How does a protein grip a surface where greasy side chains lie among charged ones? It has to cover the nonpolar patches without cutting off any charge from water or a partner. That is the problem this site on the Inhibitor I9 domain-containing protein from Hanseniaspora poses for a nanobody. All structures and binding effects here are computed, not measured.

The target sequence is: MSFAANDFKTILLTFKDSSAAETFKKQASKLNGEIVHEYSLIKGLAVKVPKSLNLDSLKDNKDHGIVHVEEDQEVKTST

The starting nanobody is: QVQLVESGGGLVQPGGSLRLSCAASGISISGNAMGWYRQAPGKQRELVARSELGGYTEYADSVKGRFTISRDNDKSTVYLQMNSLKPEDTAVYYCNIIIIYRRGFRLEESWGQGTQVTVSS

Structure prediction before any mutation:
Amino acid sequence: MSFAANDFKTILLTFKDSSAAETFKKQASKLNGEIVHEYSLIKGLAVKVPKSLNLDSLKDNKDHGIVHVEEDQEVKTST
Amino acid sequence: QVQLVESGGGLVQPGGSLRLSCAASGISISGNAMGWYRQAPGKQRELVARSELGGYTEYADSVKGRFTISRDNDKSTVYLQMNSLKPEDTAVYYCNIIIIYRRGFRLEESWGQGTQVTVSS
Repeated sequence: MSFAANDFKTILLTFKDSSAAETFKKQASKLNGEIVHEYSLIKGLAVKVPKSLNLDSLKDNKDHGIVHVEEDQEVKTST
Repeated sequence: QVQLVESGGGLVQPGGSLRLSCAASGISISGNAMGWYRQAPGKQRELVARSELGGYTEYADSVKGRFTISRDNDKSTVYLQMNSLKPEDTAVYYCNIIIIYRRGFRLEESWGQGTQVTVSS
């Protein structure tokens, strides 16, 4: 697939415990997600996901153990 | 430059209460993880309480039900309410922040200088 990088977004997820984070890592591909970073001092992952992904539904799914979802808020570009 | 300044420590009798404050400057606490640790003489520093992203909190077993961590983001301050204090709670209490830099996937940890709590009969 040769989509431009603007078809995806990076989100920060934090979890109630390390077990929830590990479980999510195993299931990320089902959401077309790619783990791009695993944080060492917090129970968190940076995940690249399609822009079409509904983040409210992701947080509401209690099976994931997600306690916080945050989109990358970087304001652009080299203009 | 991030600075954390603790206050509210002191001498208290067993069964008493204290409220510790940790004022952060140079950074907003709302996007970062905060915590309280303590170190008694001759012992290693140990976790007391953490306030994570999304409002999630965690406590050491020895303080559950007696201590409460909270935040006031508008004042850039995190608190530790300590009730039913015991001599075993005597320690220097340190505030901790884990700063989450969203660009570059970097974390930075910073500590306050500590505030003494002494529980003595």

Numbering is sequential along each chain and follows no antibody scheme. In the starting model, the binder's CDR3 loop lies against target H37, Y39, L41, I42 and A46 and forms salt bridges with E70 and E74. Its CDR2 meets target T14, K16, K43, V67 and H68. Each trial edits the best nanobody so far, called the parent, and is compared with it.

Binder I98 rests on target L41 and I42, and binder E109 on L41. Can you order I98->R + E109->R without worrying about losing binding?

Prediction: No, binding likely drops sharply, and no reliable bound arrangement emerges. Two positive charges beside a nonpolar patch are plausibly costly, though neither edit is tested alone.

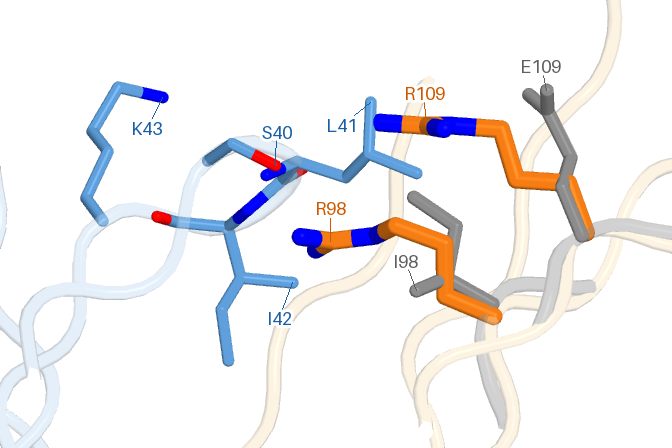
I98->R + E109->R overlaid on the parent's pose near target L41 and I42, with old side chains gray, new ones orange and target residues blue. These views use one predicted model apiece and draw its polar contacts as dashes; some don't hold up in repeat predictions, and the text doesn't count them.

Binder L107, in CDR3, lies against target Y39 and L41. Does L107->S undermine what the parent already does well?

Prediction: No, it builds on it, and this variant becomes the parent. Serine keeps the contact with L41, while target Y39 gains binder I100 and loses binder F105. The benefit may come from the loop settling differently.

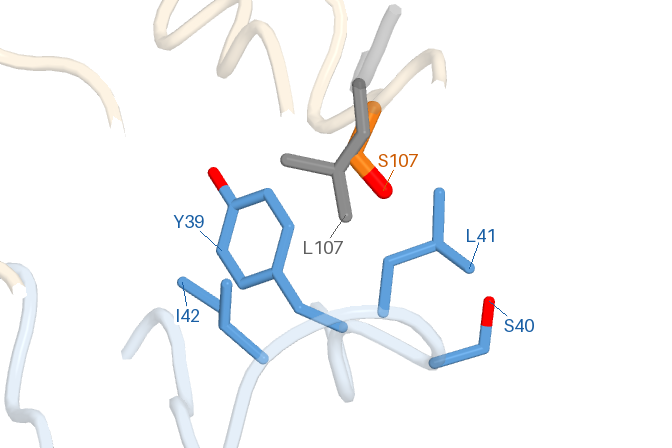
L107->S beside target Y39, L41 and I42.

Binder E52, in CDR2, has no lasting contact with the target. What is your verdict on E52->D: tighter, looser or the same?

Prediction: About the same, so the parent stays. The shorter acid also finds no steady partner, which probably explains the indifference.

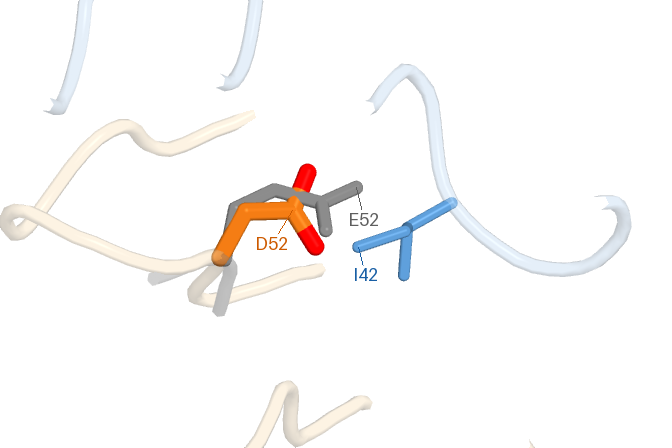
E52->D near target I42.

Binder R102, in CDR3, forms a salt bridge with target E70. Is R102->K good or bad for binding?

Prediction: Very bad, with no dependable placement on the target. Lysine keeps the positive charge, so charge alone seems insufficient. Arginine's longer reach and its flat guanidinium group, which can donate several hydrogen bonds, may be what suits E70.

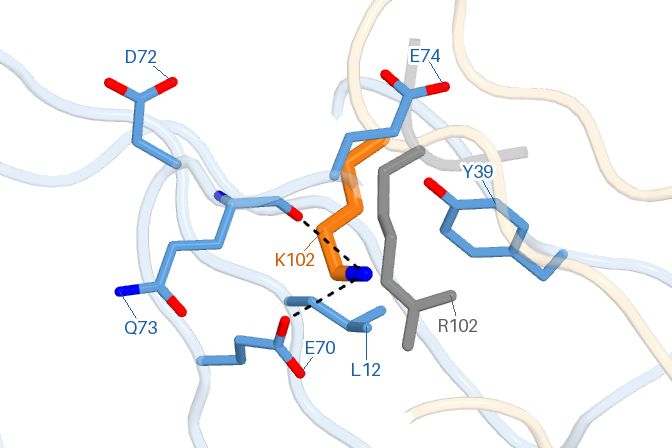
R102->K near target E70, D72 and Q73.

In CDR3, binder Y101 only grazes target Y39, and binder E109 now just brushes target L41. Can you order Y101->A + E109->Y without risking binding?

Prediction: No, binding likely falls steeply, and the complex becomes uncertain. Such faint contacts do not explain the loss, and either edit could be responsible.

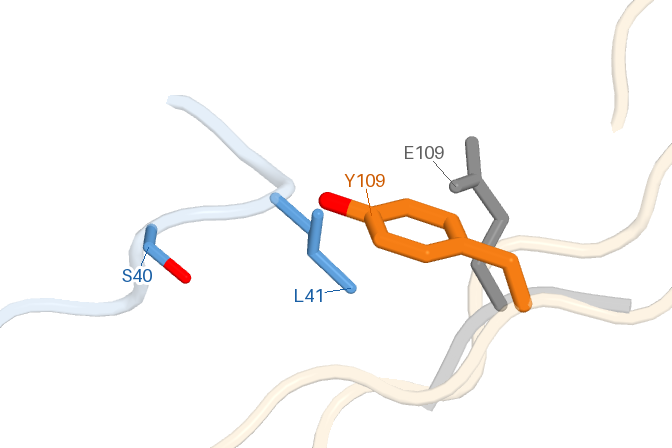
E109->Y overlaid on the parent's pose beside target S40 and L41.

Binder I98 still sits on target L41 and I42. Does I98->V undermine the parent's hold there?

Prediction: No, it keeps pace, without replacing the parent. Valine reaches both residues despite having one carbon fewer, suggesting that a branched nonpolar side chain of either size serves.

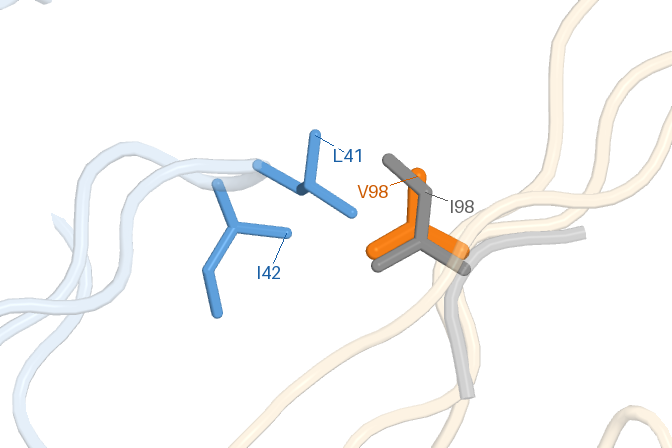
I98->V against target L41 and I42.

Binder R103, in CDR3, pairs with target E74 in the starting model but has no steady partner in this parent. Is binding tighter, looser or the same with R103->S?

Prediction: Much the same, and the edit is not kept. Serine makes no lasting contact either, so this arginine's charge appears dispensable, in contrast to the sensitivity of neighboring R102.

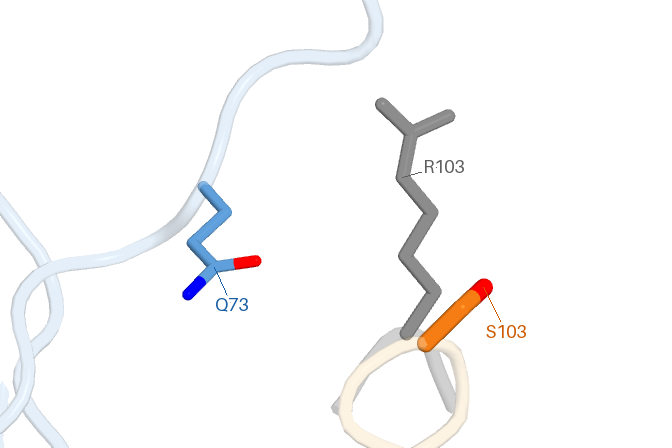
R103->S near target Q73.

Binder A33, in CDR1, lies just within reach of target I42. Is A33->D good or bad for binding?

Prediction: Bad. Aspartate still only skims I42, and a new salt bridge between binder E52 and target K43 does not rescue the design. A likely cost is holding a carboxylate beside a hydrophobic side chain.

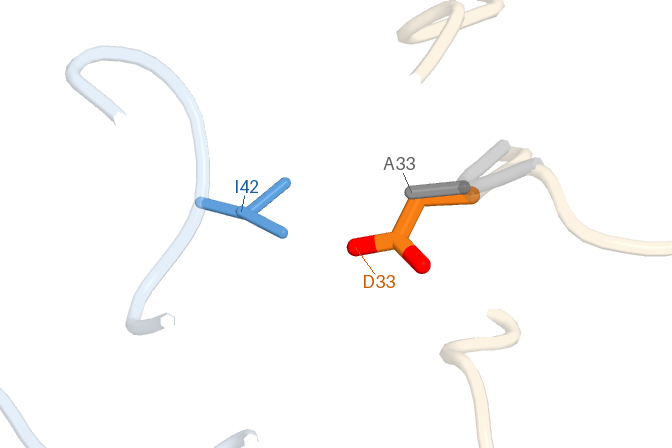
A33->D beside target I42.

Binder F105, in CDR3, nestles among target T10, V36, H37 and A46, with a backbone hydrogen bond to H37. Can you order F105->Y without fear of losing binding?

Prediction: Yes, binding should hold steady, though the parent keeps F105. Tyrosine preserves all these contacts, so the shared ring probably does the packing and the hydroxyl adds little.

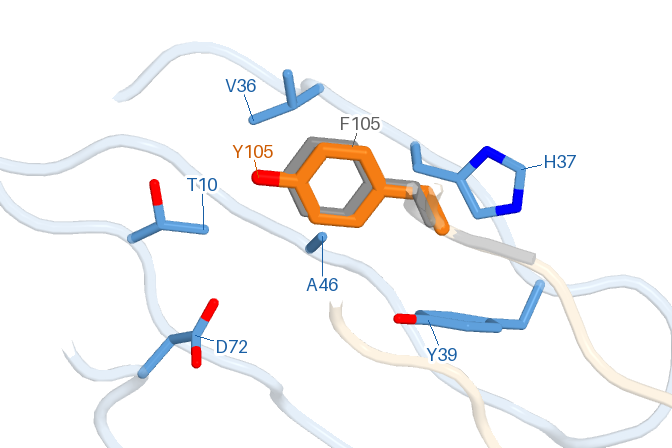
F105->Y among target T10, V36, H37 and A46.

In CDR3, binder I100 leans on target Y39 and I42, while binder E108 hardly reaches target L41. Does I100->W + E108->Y undermine what the parent does well?

Prediction: Yes, severely, leaving no convincing bound structure. Tryptophan may be too bulky for an already packed position, but its effect cannot be separated from the tyrosine's.

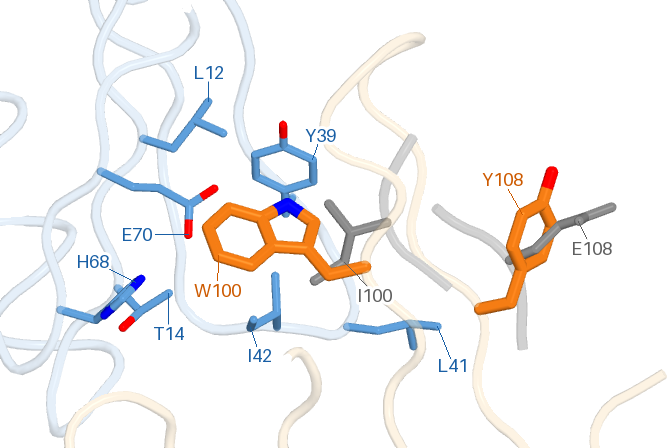
I100->W + E108->Y near target Y39, L41 and I42.

Binder Y56, in CDR2, lies along target K16 and V67. What is your verdict on Y56->F: tighter, looser or the same?

Prediction: About the same, and the parent stands. Phenylalanine touches both residues too, which suggests that the hydroxyl is unnecessary.

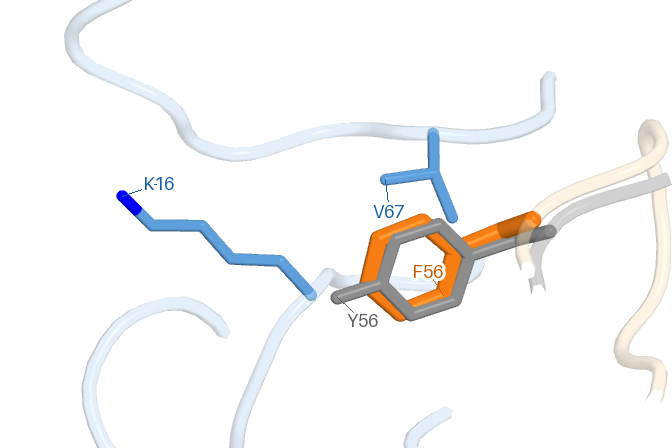
Y56->F beside target K16 and V67.

Binder E109 makes only glancing contact with target L41. Is E109->L good or bad for binding?

Prediction: Neither, so E109 stays. Leucine's contact is just as marginal. A greasier side chain presumably earns little unless it actually buries surface.

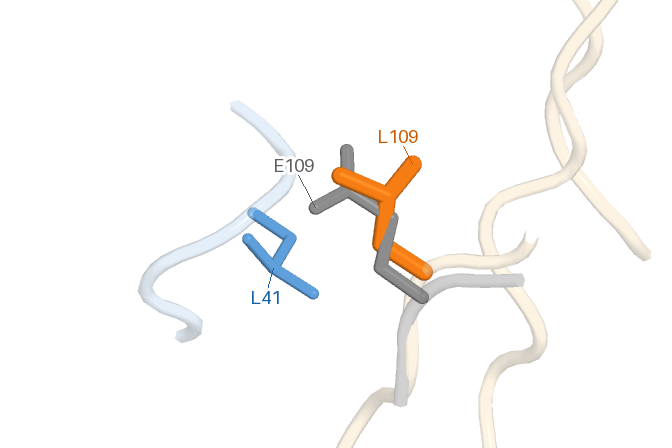
E109->L near target L41.

Return to binder Y56 and its packing against target K16 and V67. Can you order Y56->D without worrying about binding?

Prediction: No, binding likely drops. Aspartate keeps V67 but loses K16, forming no salt bridge despite the opposite charges. Since phenylalanine is tolerated, the ring's broad surface seems more useful here than a negative charge.

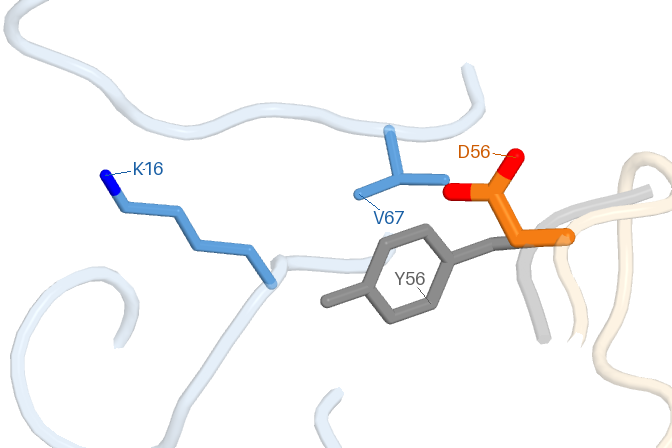
Y56->D beside target K16 and V67.

Binder L53, in CDR2, rests on the target's strands at T14 and H68. Does L53->F undermine that fit?

Prediction: Yes, badly, and the nanobody cannot be placed with confidence. Both residues are hydrophobic, so the trouble probably lies in the size and rigid shape of the ring.

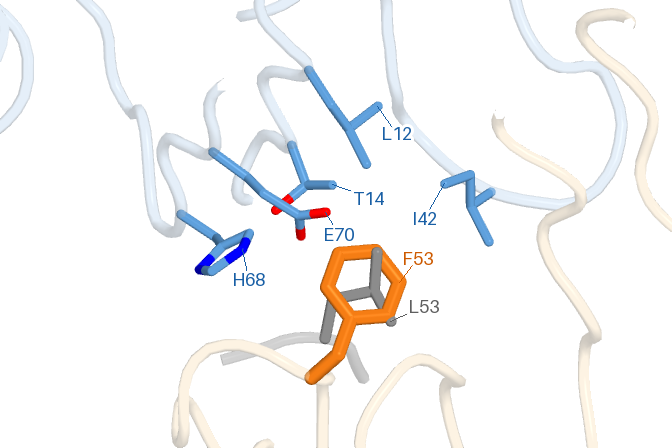
L53->F near target L12, T14 and H68.

Binder R103 still lacks a stable contact with the target. Is binding tighter, looser or the same with R103->P?

Prediction: Tighter, and this becomes the parent. Proline itself only brushes target D72 and Q73, but binder G104 gains backbone hydrogen bonds to target H37 and D72. Binder F105 picks up target I11 while giving up V36 and H37, hydrogen bond included. Because serine at 103 brings no gain, the benefit probably comes from proline shaping the backbone more than from removing arginine.

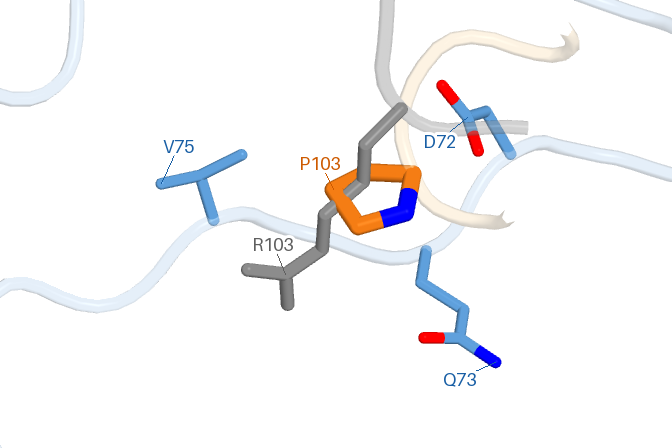
R103->P near target D72, Q73 and V75, with the earlier binder overlaid on the new pose.

Binder L53 now touches target L12 as well as T14 and H68. Is L53->Y good or bad for binding?

Prediction: Bad. Tyrosine keeps those neighbors, and binder I100 even gains target L12, so the contacts alone do not explain the decline. Together with the phenylalanine result, it suggests that an aromatic ring fits here less comfortably than leucine.

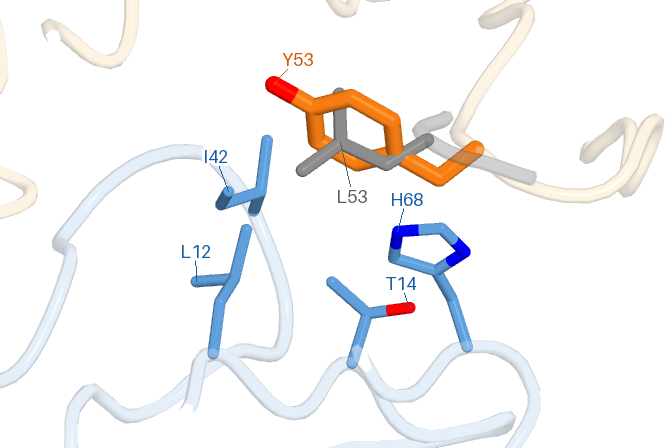
L53->Y against target L12, T14 and H68.

Binder R50, in CDR2, hydrogen bonds to the backbone of target L41, and binder S107 now rests on target Y39. Can you order R50->L + S107->L without risking binding?

Prediction: Yes, binding should improve, and both edits are carried forward. L50 has no steady target contact, while L107 spans target Y39, L41 and I42. Binder E52 gains a salt bridge with target K43, binder I100 shifts from target Y39 to L12, and binder F105 loses target E71. Neither edit can take the credit alone. Since serine is preferred at 107 earlier, the value of leucine may depend on its surroundings, or the gain may come from position 50.

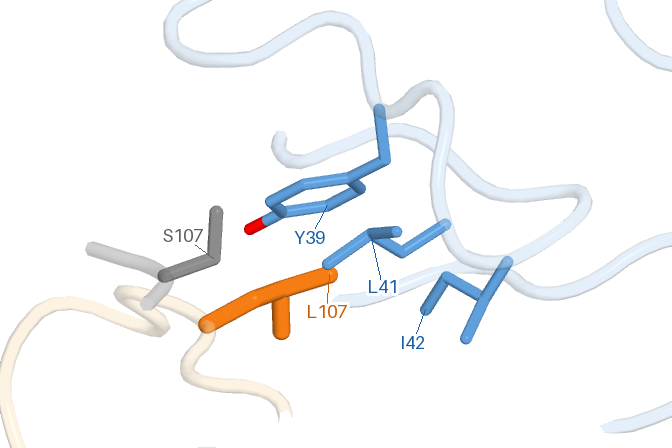
S107->L beside target Y39, L41 and I42.

Binder Y56 now touches target V67, while binder R102 pairs with target E70 and lies against Q73. Does Y56->F + R102->Y undermine what the parent does well?

Prediction: Yes, heavily, and no trustworthy complex results. Y56->F alone is neutral in an earlier parent, so suspicion falls on R102->Y, which cannot form the salt bridge.

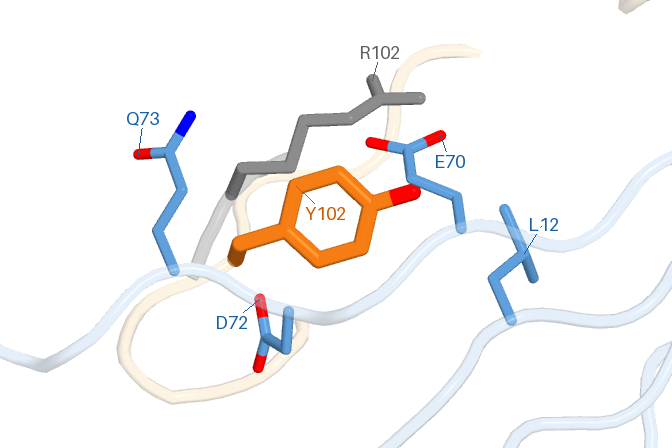
R102->Y overlaid on the parent's pose near target E70, D72 and Q73.

The best design overall carries R50->L + R103->P, with position 107 back at its original leucine. It is predicted to bind far better than the starting nanobody, with moderate confidence in the modelled interface.

Its sequence is: QVQLVESGGGLVQPGGSLRLSCAASGISISGNAMGWYRQAPGKQRELVALSELGGYTEYADSVKGRFTISRDNDKSTVYLQMNSLKPEDTAVYYCNIIIIYRPGFRLEESWGQGTQVTVSS

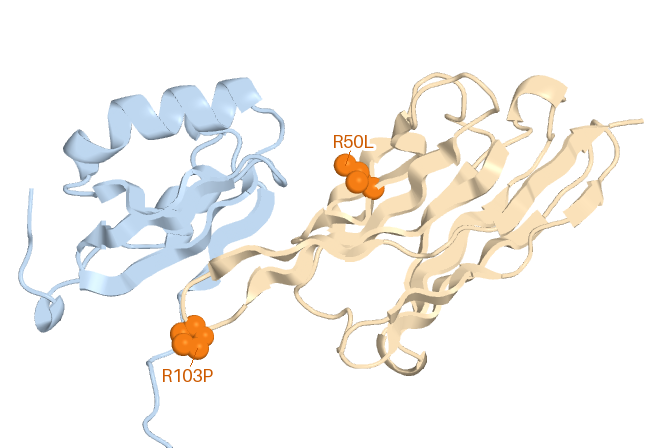
The whole final complex, with the target pale blue, the binder pale orange, and the side chains from R50->L + R103->P as orange spheres.

What, then, does this target want from a binder? The predictions favor a nonpolar CDR3 surface flanked by specific charges. Binder I98, or valine there, covers target L41 and I42, and binder I100 meets target L12. Binder L107 joins the cover over target Y39, L41 and I42, though the preferred residue there appears to depend on context. An aromatic ring at binder 105 lies against the target's strands around T10 and A46. Proline is favored at binder 103, next to G104, whose backbone bonds to target H37 and D72.

For the charges, the predictions favor arginine at binder 102 facing target E70, and the best model pairs binder E52 and E58 with target K43. In CDR2, they favor leucine at 53 against target H68 and an aromatic ring at 56 against target V67.

On the binder, they disfavor aromatic rings at 53, aspartate at 33 or 56, and even lysine in place of R102. With less certainty, because those edits come in pairs, they also argue against crowding the target's L41 and I42 patch with positive charges or large rings.